# Mutating a minibinder against Cas2

The target was the CRISPR-associated protein Cas2 from Clostridium.

Target sequence: MNVYLITYHLDHHQHDENDNLSRKIKSLGSWGHVMPSAWIVTTSMTSEEIKSSIETVIEANTLFFISKITPDHAGFLHKGALPWISECVNKDSESSDS

Starting binder: MTEEEAEELLEKAKKKVPGASEEELKKLVEEFIKEYGGEEGSKYQVINIVAEALAEKKKISFDEAMDILYDALEQ

Predicted complex (target, then binder):
């Protein structure tokens, strides 16, 4: 299992695209919506597989970015989010691969 | 929590959030946390899932739903 940050940029009047993208992200695995346009997802998929899935539901020019989360992360989020991200990353790091 | 537990929680939340007052939402979230949460991270995930149900049923954005739930829990 891998833990990813997925972030993107949508304007407030792109309701259909936002709904479709949200549904797609939830289908990838265990999820947390940590910021308006940022999600943490635990999935067995690679970042390229996630990219391909997201591309099926967004416009060609929609900006987005996917990055694997490591134990070296920090932030200020809603109460409980950072502990949850930590739990996700710790399970992912069980199979250390240096 | 497991994906199965998350789907079960989402289904339950969708049935209970329609017509719930802010006070009822707080009680609902606290009960779900007791049922599905165990550690601090699981509590966050419960809140996220209830917010999804609230957003869908109330036809509001997820951000608005999250704001409502966190405000309710501050009581």
């Amino acid at each position: 299992m891998n833990v990813y940050l997925i972030t993107y940029h949508l304007d407030h009047h792109q309701h259909d695209e936002n709904d479709n993208l949200s549904r797609k992200i939830k289908s990838l695995g265990s999820w947390g919506h940590v910021m308006p346009s940022a999600w943490i997802v635990t999935t067995s998929m690679t970042s390229e597989e996630i990219k391909s899935s997201i591309e099926t539901v967004i416009e060609a020019n929609t900006l987005f970015f996917i990055s694997k989360i490591t134990p070296d992360h920090a932030g200020f989020l809603h109460k409980g989010a950072l502990p949850w991200i930590s739990e996700c990353v710790n399970k992912d790091s069980e199979s250390s691969d240096s | 929590m497991t994906e199965e537990e998350a789907e079960e929680l989402l289904e339950k939340a969708k049935k209970k959030v329609p017509g719930a007052s802010e006070e009822e939402l707080k009680k609902l979230v606290e009960e779900f946390i007791k049922e599905y949460g165990g550690e601090e991270g699981s509590k966050y995930q419960v809140i996220n899932i209830v917010a999804e149900a609230l957003a869908e049923k109330k036809k509001i954005s997820f951000d608005e739903a999250m704001d409502i739930l966190y405000d309710a829990l501050e009581q």

Every structure and outcome here came from a model's prediction, not from an experiment.

## Tyrosine 44 to aspartate

Our first round changed tyrosine 44 to aspartate, and predicted binding went sharply downward. On the binder's third helix, Tyr44 had rested against the target's Val34, Gly80, Ala81 and Trp84 and hydrogen-bonded to the His33 backbone. With aspartate, the model could not place the binder reliably. A short, charged side chain probably suited this largely nonpolar patch poorly, and the starting design remained the baseline.

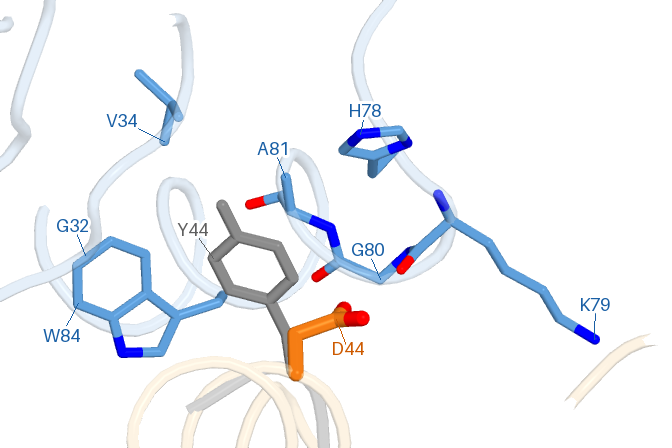
Tyrosine 44 to aspartate, overlaid on the earlier pose near Val34, Ala81 and Trp84, with the old side chain gray, the new one orange and target residues blue. In every panel, a dashed line is a polar contact in that particular model; the description keeps to bonds found in a majority of the models.

## Alanine 6 to glutamine

The alanine 6 to glutamine change helped predicted binding. Ala6, on the first helix, had made no lasting contact. Glutamine reached the target's Ser30 and Trp31, hydrogen-bonding to the serine and the tryptophan's backbone, while the binder's Met1 backbone also bonded to Ser30. A longer, polar side chain seemed to suit this strand, and the mutation joined the baseline.

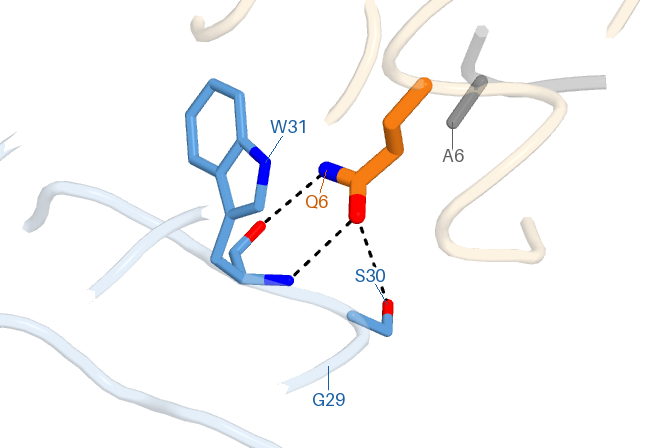
Alanine 6 to glutamine, beside the target's Gly29, Ser30 and Trp31.

## Glutamate 22 to proline

Where glutamate 22 became proline, predicted affinity was essentially preserved. Neither residue engaged the target from this spot on the second helix, and the baseline stood.

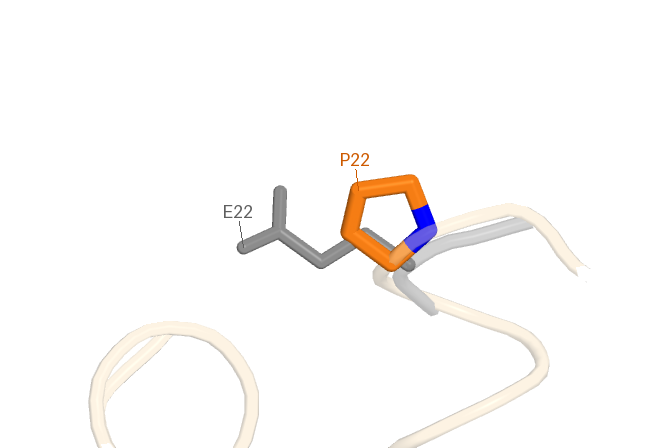
Glutamate 22 to proline, with no target residue near enough to draw.

## Glycine 41 to leucine

As a result of mutating glycine 41 to leucine, predicted affinity decreased. This loop glycine had bonded through its backbone to the target's Glu87, whereas leucine found no stable partner. The binder's Ser42 and Gln45 gained hydrogen bonds, but Met1 and Gln6 lost theirs to the target's Ser30, suggesting an unhelpful shift in pose. We kept glycine.

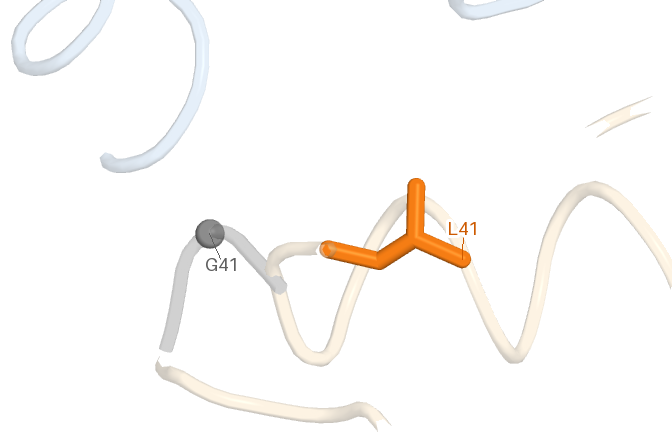
Glycine 41 to leucine, with the old binder overlaid on the new pose and no target residue within drawing range.

## Glutamate 39 to glutamine

Next came glutamate 39 to glutamine, which moved predicted binding little either way. In the same loop, Glu39 had sat near the target's like-charged Glu87 while forming a salt bridge with Lys91. Glutamine only grazed Glu87. Losing a repulsion and an attraction together may have evened out, and the baseline was unchanged.

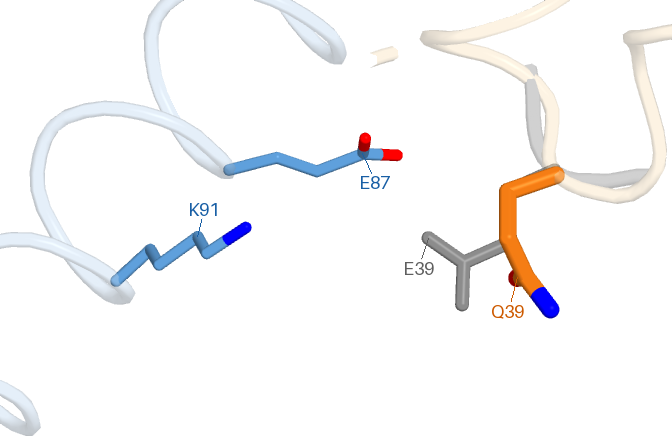
Glutamate 39 to glutamine, near the target's Glu87 and Lys91.

## Methionine 66 to alanine

The methionine 66 to alanine change hurt predicted binding. From the fourth helix, Met66 had leaned on the target's His78. Alanine lost that contact, presumably for lack of reach, so methionine stayed.

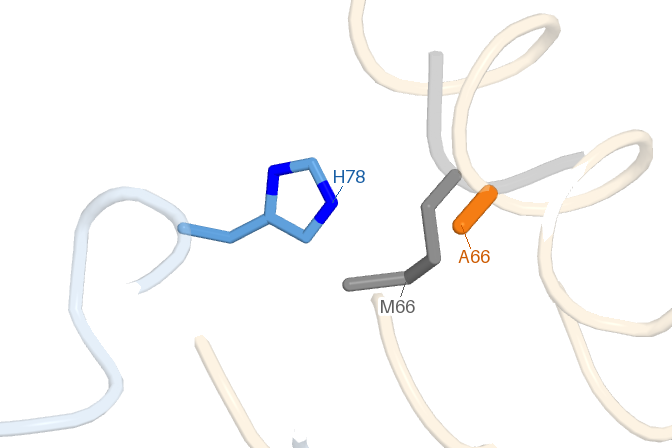
Methionine 66 to alanine, opposite the target's His78.

## Methionine 66 to phenylalanine

With methionine 66 changed to phenylalanine, predicted affinity slipped again. The ring did meet the target's His78, but the binder's Tyr70 lost its own contact there. Methionine, which we retained, perhaps offered enough reach with enough flexibility to share that histidine.

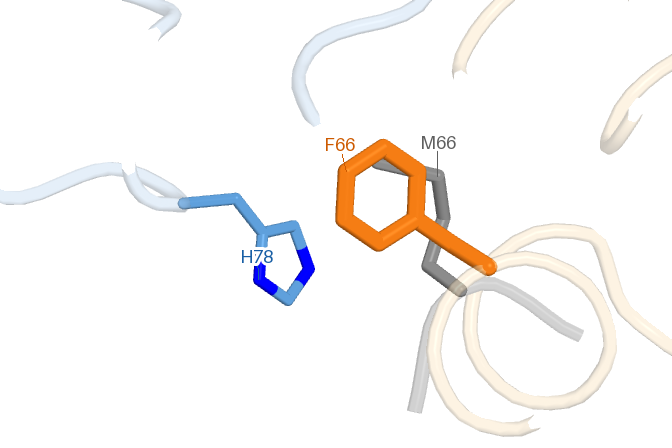
Methionine 66 to phenylalanine, against the target's His78.

## Glutamate 40 to serine

On mutating glutamate 40 to serine, predicted affinity increased. This loop glutamate had only brushed the target's Pro83 and Glu87. Serine hydrogen-bonded to Glu87, and the binder's Gln45 gained a bond to the target's Trp31 backbone. A small, neutral donor plausibly made a better neighbor for an acid than another acid had. Ser40 entered the baseline.

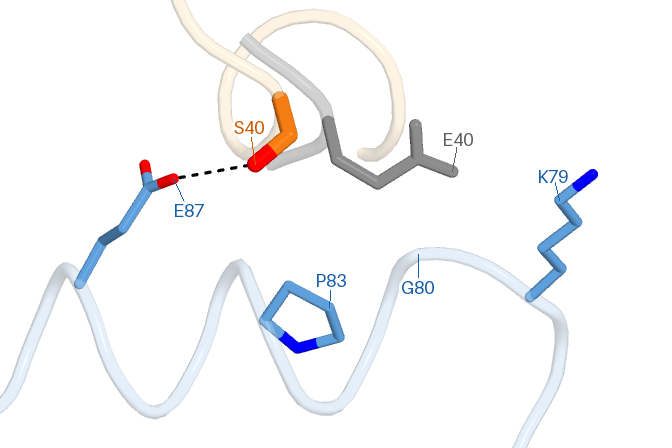
Glutamate 40 to serine, near the target's Pro83 and Glu87.

## Glutamate 3 to phenylalanine

For glutamate 3 to phenylalanine, the predicted direction was downward. Glu3, early in the first helix, had touched the target's Gly29, and phenylalanine touched Ser27 as well. The contacts did not explain the loss, and we kept glutamate.

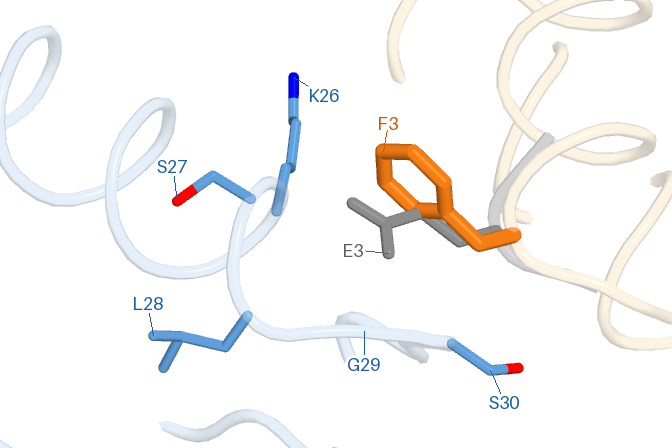
Glutamate 3 to phenylalanine, beside the target's Ser27 and Gly29.

## Glutamine 6 to tryptophan

The glutamine 6 to tryptophan change hurt predicted binding badly. Tryptophan lay against the target's Lys26 and Trp31 but gave up glutamine's hydrogen bonds to Ser30 and the Trp31 backbone. The binder's Met1 and Glu3 also lost their contacts. Despite gains elsewhere, bulk appeared a poor substitute for polar pairing, and Gln6 stayed.

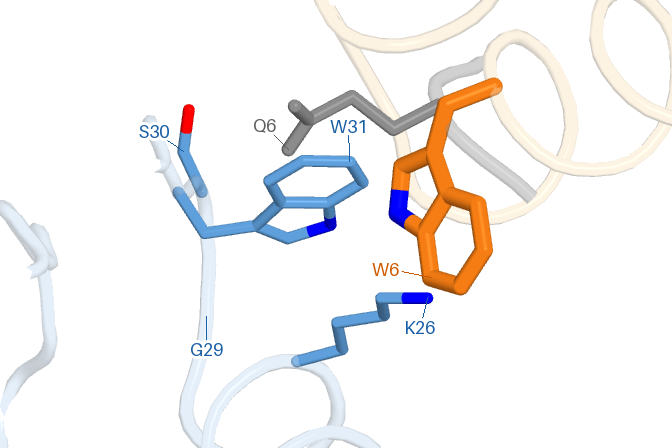
Glutamine 6 to tryptophan, near the target's Lys26, Ser30 and Trp31.

## Phenylalanine 62 to isoleucine

Where phenylalanine 62 became isoleucine, predicted affinity climbed steeply. On the fourth helix, Phe62 had met only the target's His33, whereas isoleucine nestled against His33, Met35 and Pro36. The binder's Asp67 gained a hydrogen bond to the target's His78, and Gln6 traded its bond to Ser30 for one to the Gly29 backbone. Although some other contacts lapsed, the compact, branched side chain probably let this helix seat better. This became the baseline.

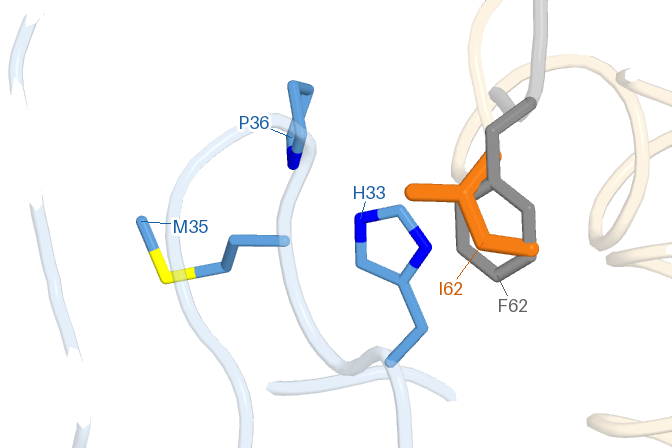
Phenylalanine 62 to isoleucine, against the target's His33, Met35 and Pro36.

## Glycine 41 to tyrosine

After glycine 41 was mutated to tyrosine, predicted affinity held about level. In this baseline, glycine merely skimmed the target's Trp84, while tyrosine lay across Pro83, Trp84 and Glu87. Unlike leucine earlier, it found a surface to rest on, which may explain why it was tolerated. The added contact brought no clear gain, so glycine remained.

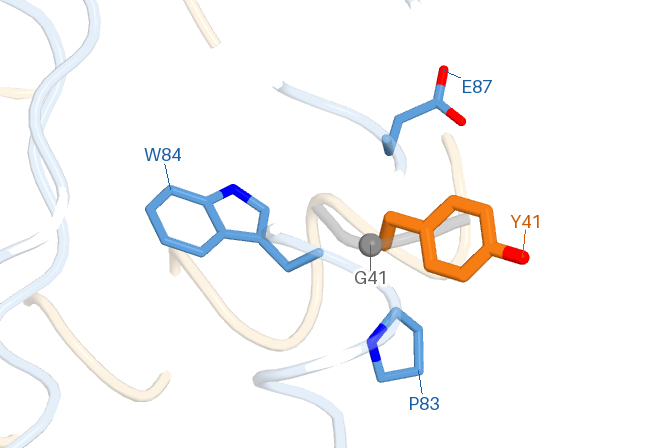
Glycine 41 to tyrosine, by the target's Pro83, Trp84 and Glu87.

## Asparagine 48 to leucine

Asparagine 48 to leucine sent predicted binding far downward. From the third helix, Asn48 had touched the target's Gly32 and His33 and hydrogen-bonded to the His33 backbone. Leucine, similar in size, kept the touch but could not make the bond, and the binder's Gln6 and Gln45 lost backbone bonds too. Covering a polar backbone group without pairing it was probably costly. We kept asparagine.

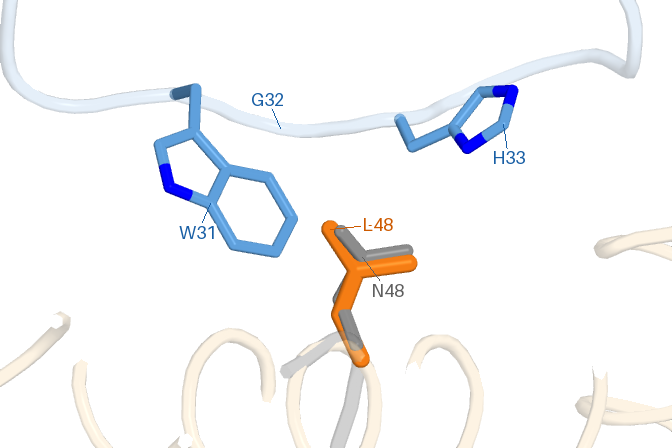
Asparagine 48 to leucine, over the target's Gly32 and His33.

## Leucine 10 to arginine

The leucine 10 to arginine change hurt predicted binding. Leu10, on the first helix, had made only glancing contact with the target's Lys26 and Trp31. Arginine pressed against Lys26, and the like charges probably repelled each other. Leucine stayed.

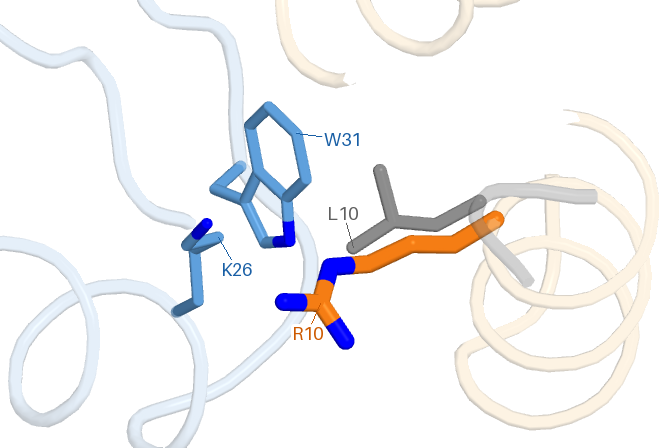
Leucine 10 to arginine, near the target's Lys26 and Trp31.

## Glutamate 39 to aspartate

With glutamate 39 shortened to aspartate, predicted affinity was roughly preserved. The negative charge still sat near the target's Glu87, and the binder's Ser40 regained a bond to Glu87 that had lapsed in this baseline. Position 39 again seemed tolerant, and we left it alone.

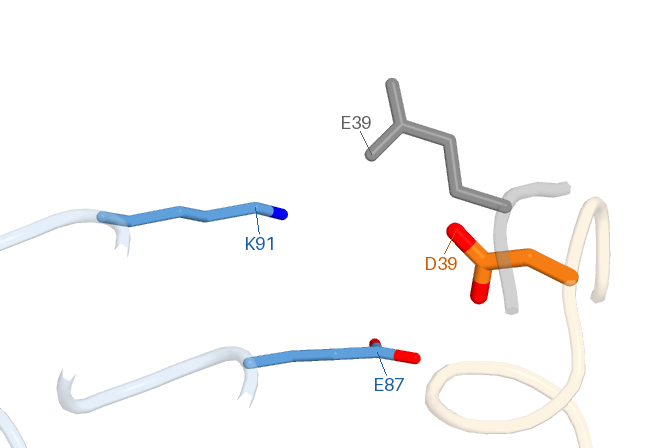
Glutamate 39 to aspartate, near the target's Glu87 and Lys91.

## Asparagine 48 to phenylalanine

As a result of changing asparagine 48 to phenylalanine, predicted affinity fell steeply. The ring spread over the target's Gly32, Val34, Ala81 and Trp84, but the bond to the His33 backbone vanished, as did the binder's Gln45 bond to Ser30. As with leucine, nonpolar contact apparently could not replace the amide, so Asn48 stayed.

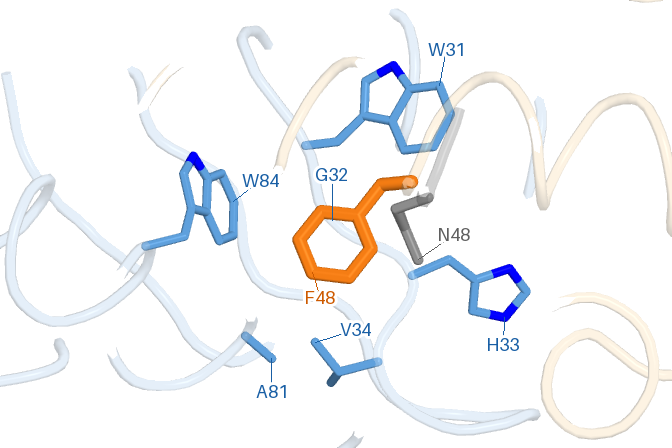
Asparagine 48 to phenylalanine, among the target's Gly32, His33, Val34 and Trp84.

## Tyrosine 44 to phenylalanine

Tyrosine 44 to phenylalanine gave predicted binding no clear direction. Both rings sat against the target's Gly80, Ala81 and Trp84, and tyrosine's earlier bond to His33 was already absent from this baseline. Set beside the aspartate round, this suggested that the ring mattered more than the hydroxyl. Tyrosine was retained.

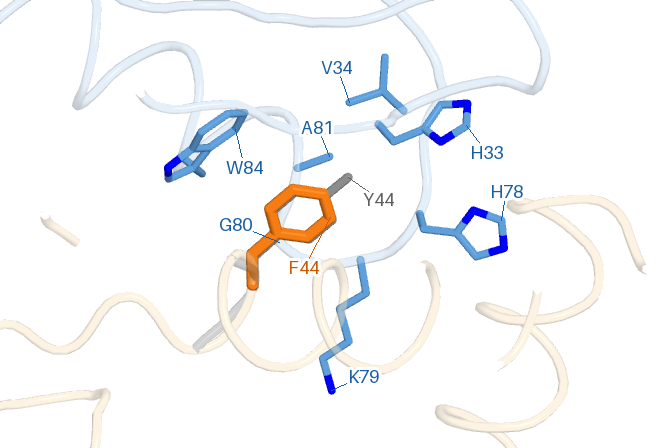
Tyrosine 44 to phenylalanine, against the target's Gly80, Ala81 and Trp84.

## Aspartate 63 to valine

The aspartate 63 to valine change was about neutral for predicted binding. On the fourth helix, Asp63 had rested on the target's Pro36, and valine did so too while also reaching His78. The charge therefore seemed dispensable, but the baseline stood.

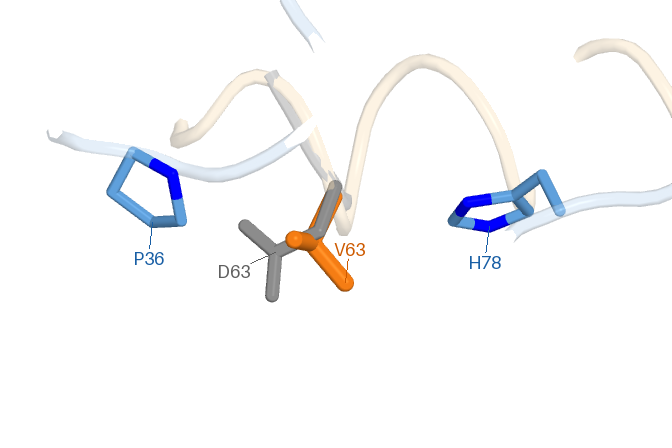
Aspartate 63 to valine, near the target's Pro36 and His78.

## Aspartate 63 to histidine

Where aspartate 63 became histidine, predicted affinity dropped sharply. Histidine left the target's Pro36 for Leu77 and His78, bonding to the His78 backbone. Across the interface, the binder's Glu3 lost the target's Gly29, and Gln6 lost its bonds to the Gly29 and Trp31 backbones. The larger ring may have shifted the whole binder in a way that valine had not. We kept aspartate.

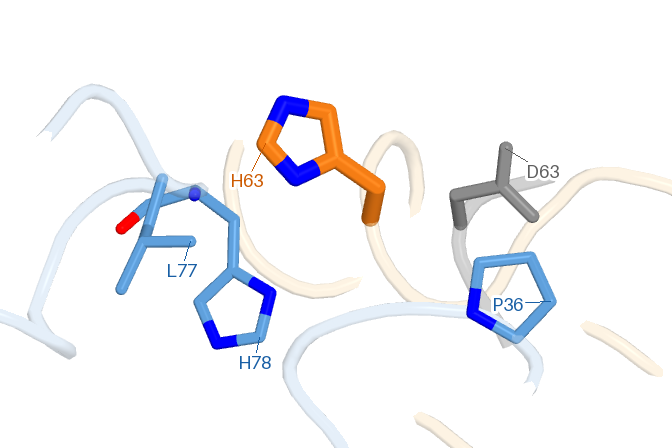
Aspartate 63 to histidine, near the target's Pro36, Leu77 and His78.

## What the predictions favored

The best design carried alanine 6 to glutamine, glutamate 40 to serine and phenylalanine 62 to isoleucine. It was predicted to bind far better than the start, with a confidently modelled interface.

Final binder: MTEEEQEELLEKAKKKVPGASEEELKKLVEEFIKEYGGESGSKYQVINIVAEALAEKKKISIDEAMDILYDALEQ

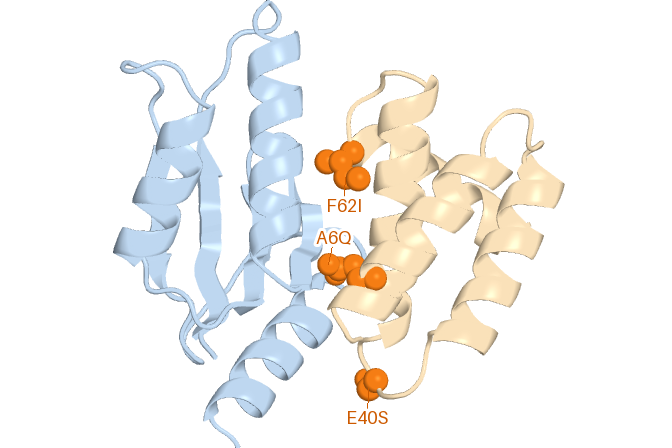
The final complex, with the target pale blue, the binder pale orange and the mutated side chains as orange spheres.

Along the target's stretch from Gly29 to His33, the predictions favored amides that could hydrogen-bond to the backbone: the binder's Gln6 and Asn48, accompanied by the untested Gln45. Around these, they favored fitted nonpolar side chains. That meant an aromatic ring at 44 against the target's Ala81 and Trp84, a branched isoleucine at 62 against His33, Met35 and Pro36, and a flexible methionine at 66 against His78.

Smaller residues suited binder position 63, near the target's Pro36, and serine suited position 40, near Glu87, although its hydrogen bond came and went. The binder's Ile49, Glu52, Asp67 and Tyr70 also held modelled contacts, including Glu52's salt bridge with the target's Lys26, but were never mutated.

The predictions disfavored nonpolar replacements for the amides at 6 and 48, aspartate at 44, a positive charge at 10 facing the target's Lys26, and leucine at 41. They also went against rings at 3, 63 and 66, even though those rings touched the target.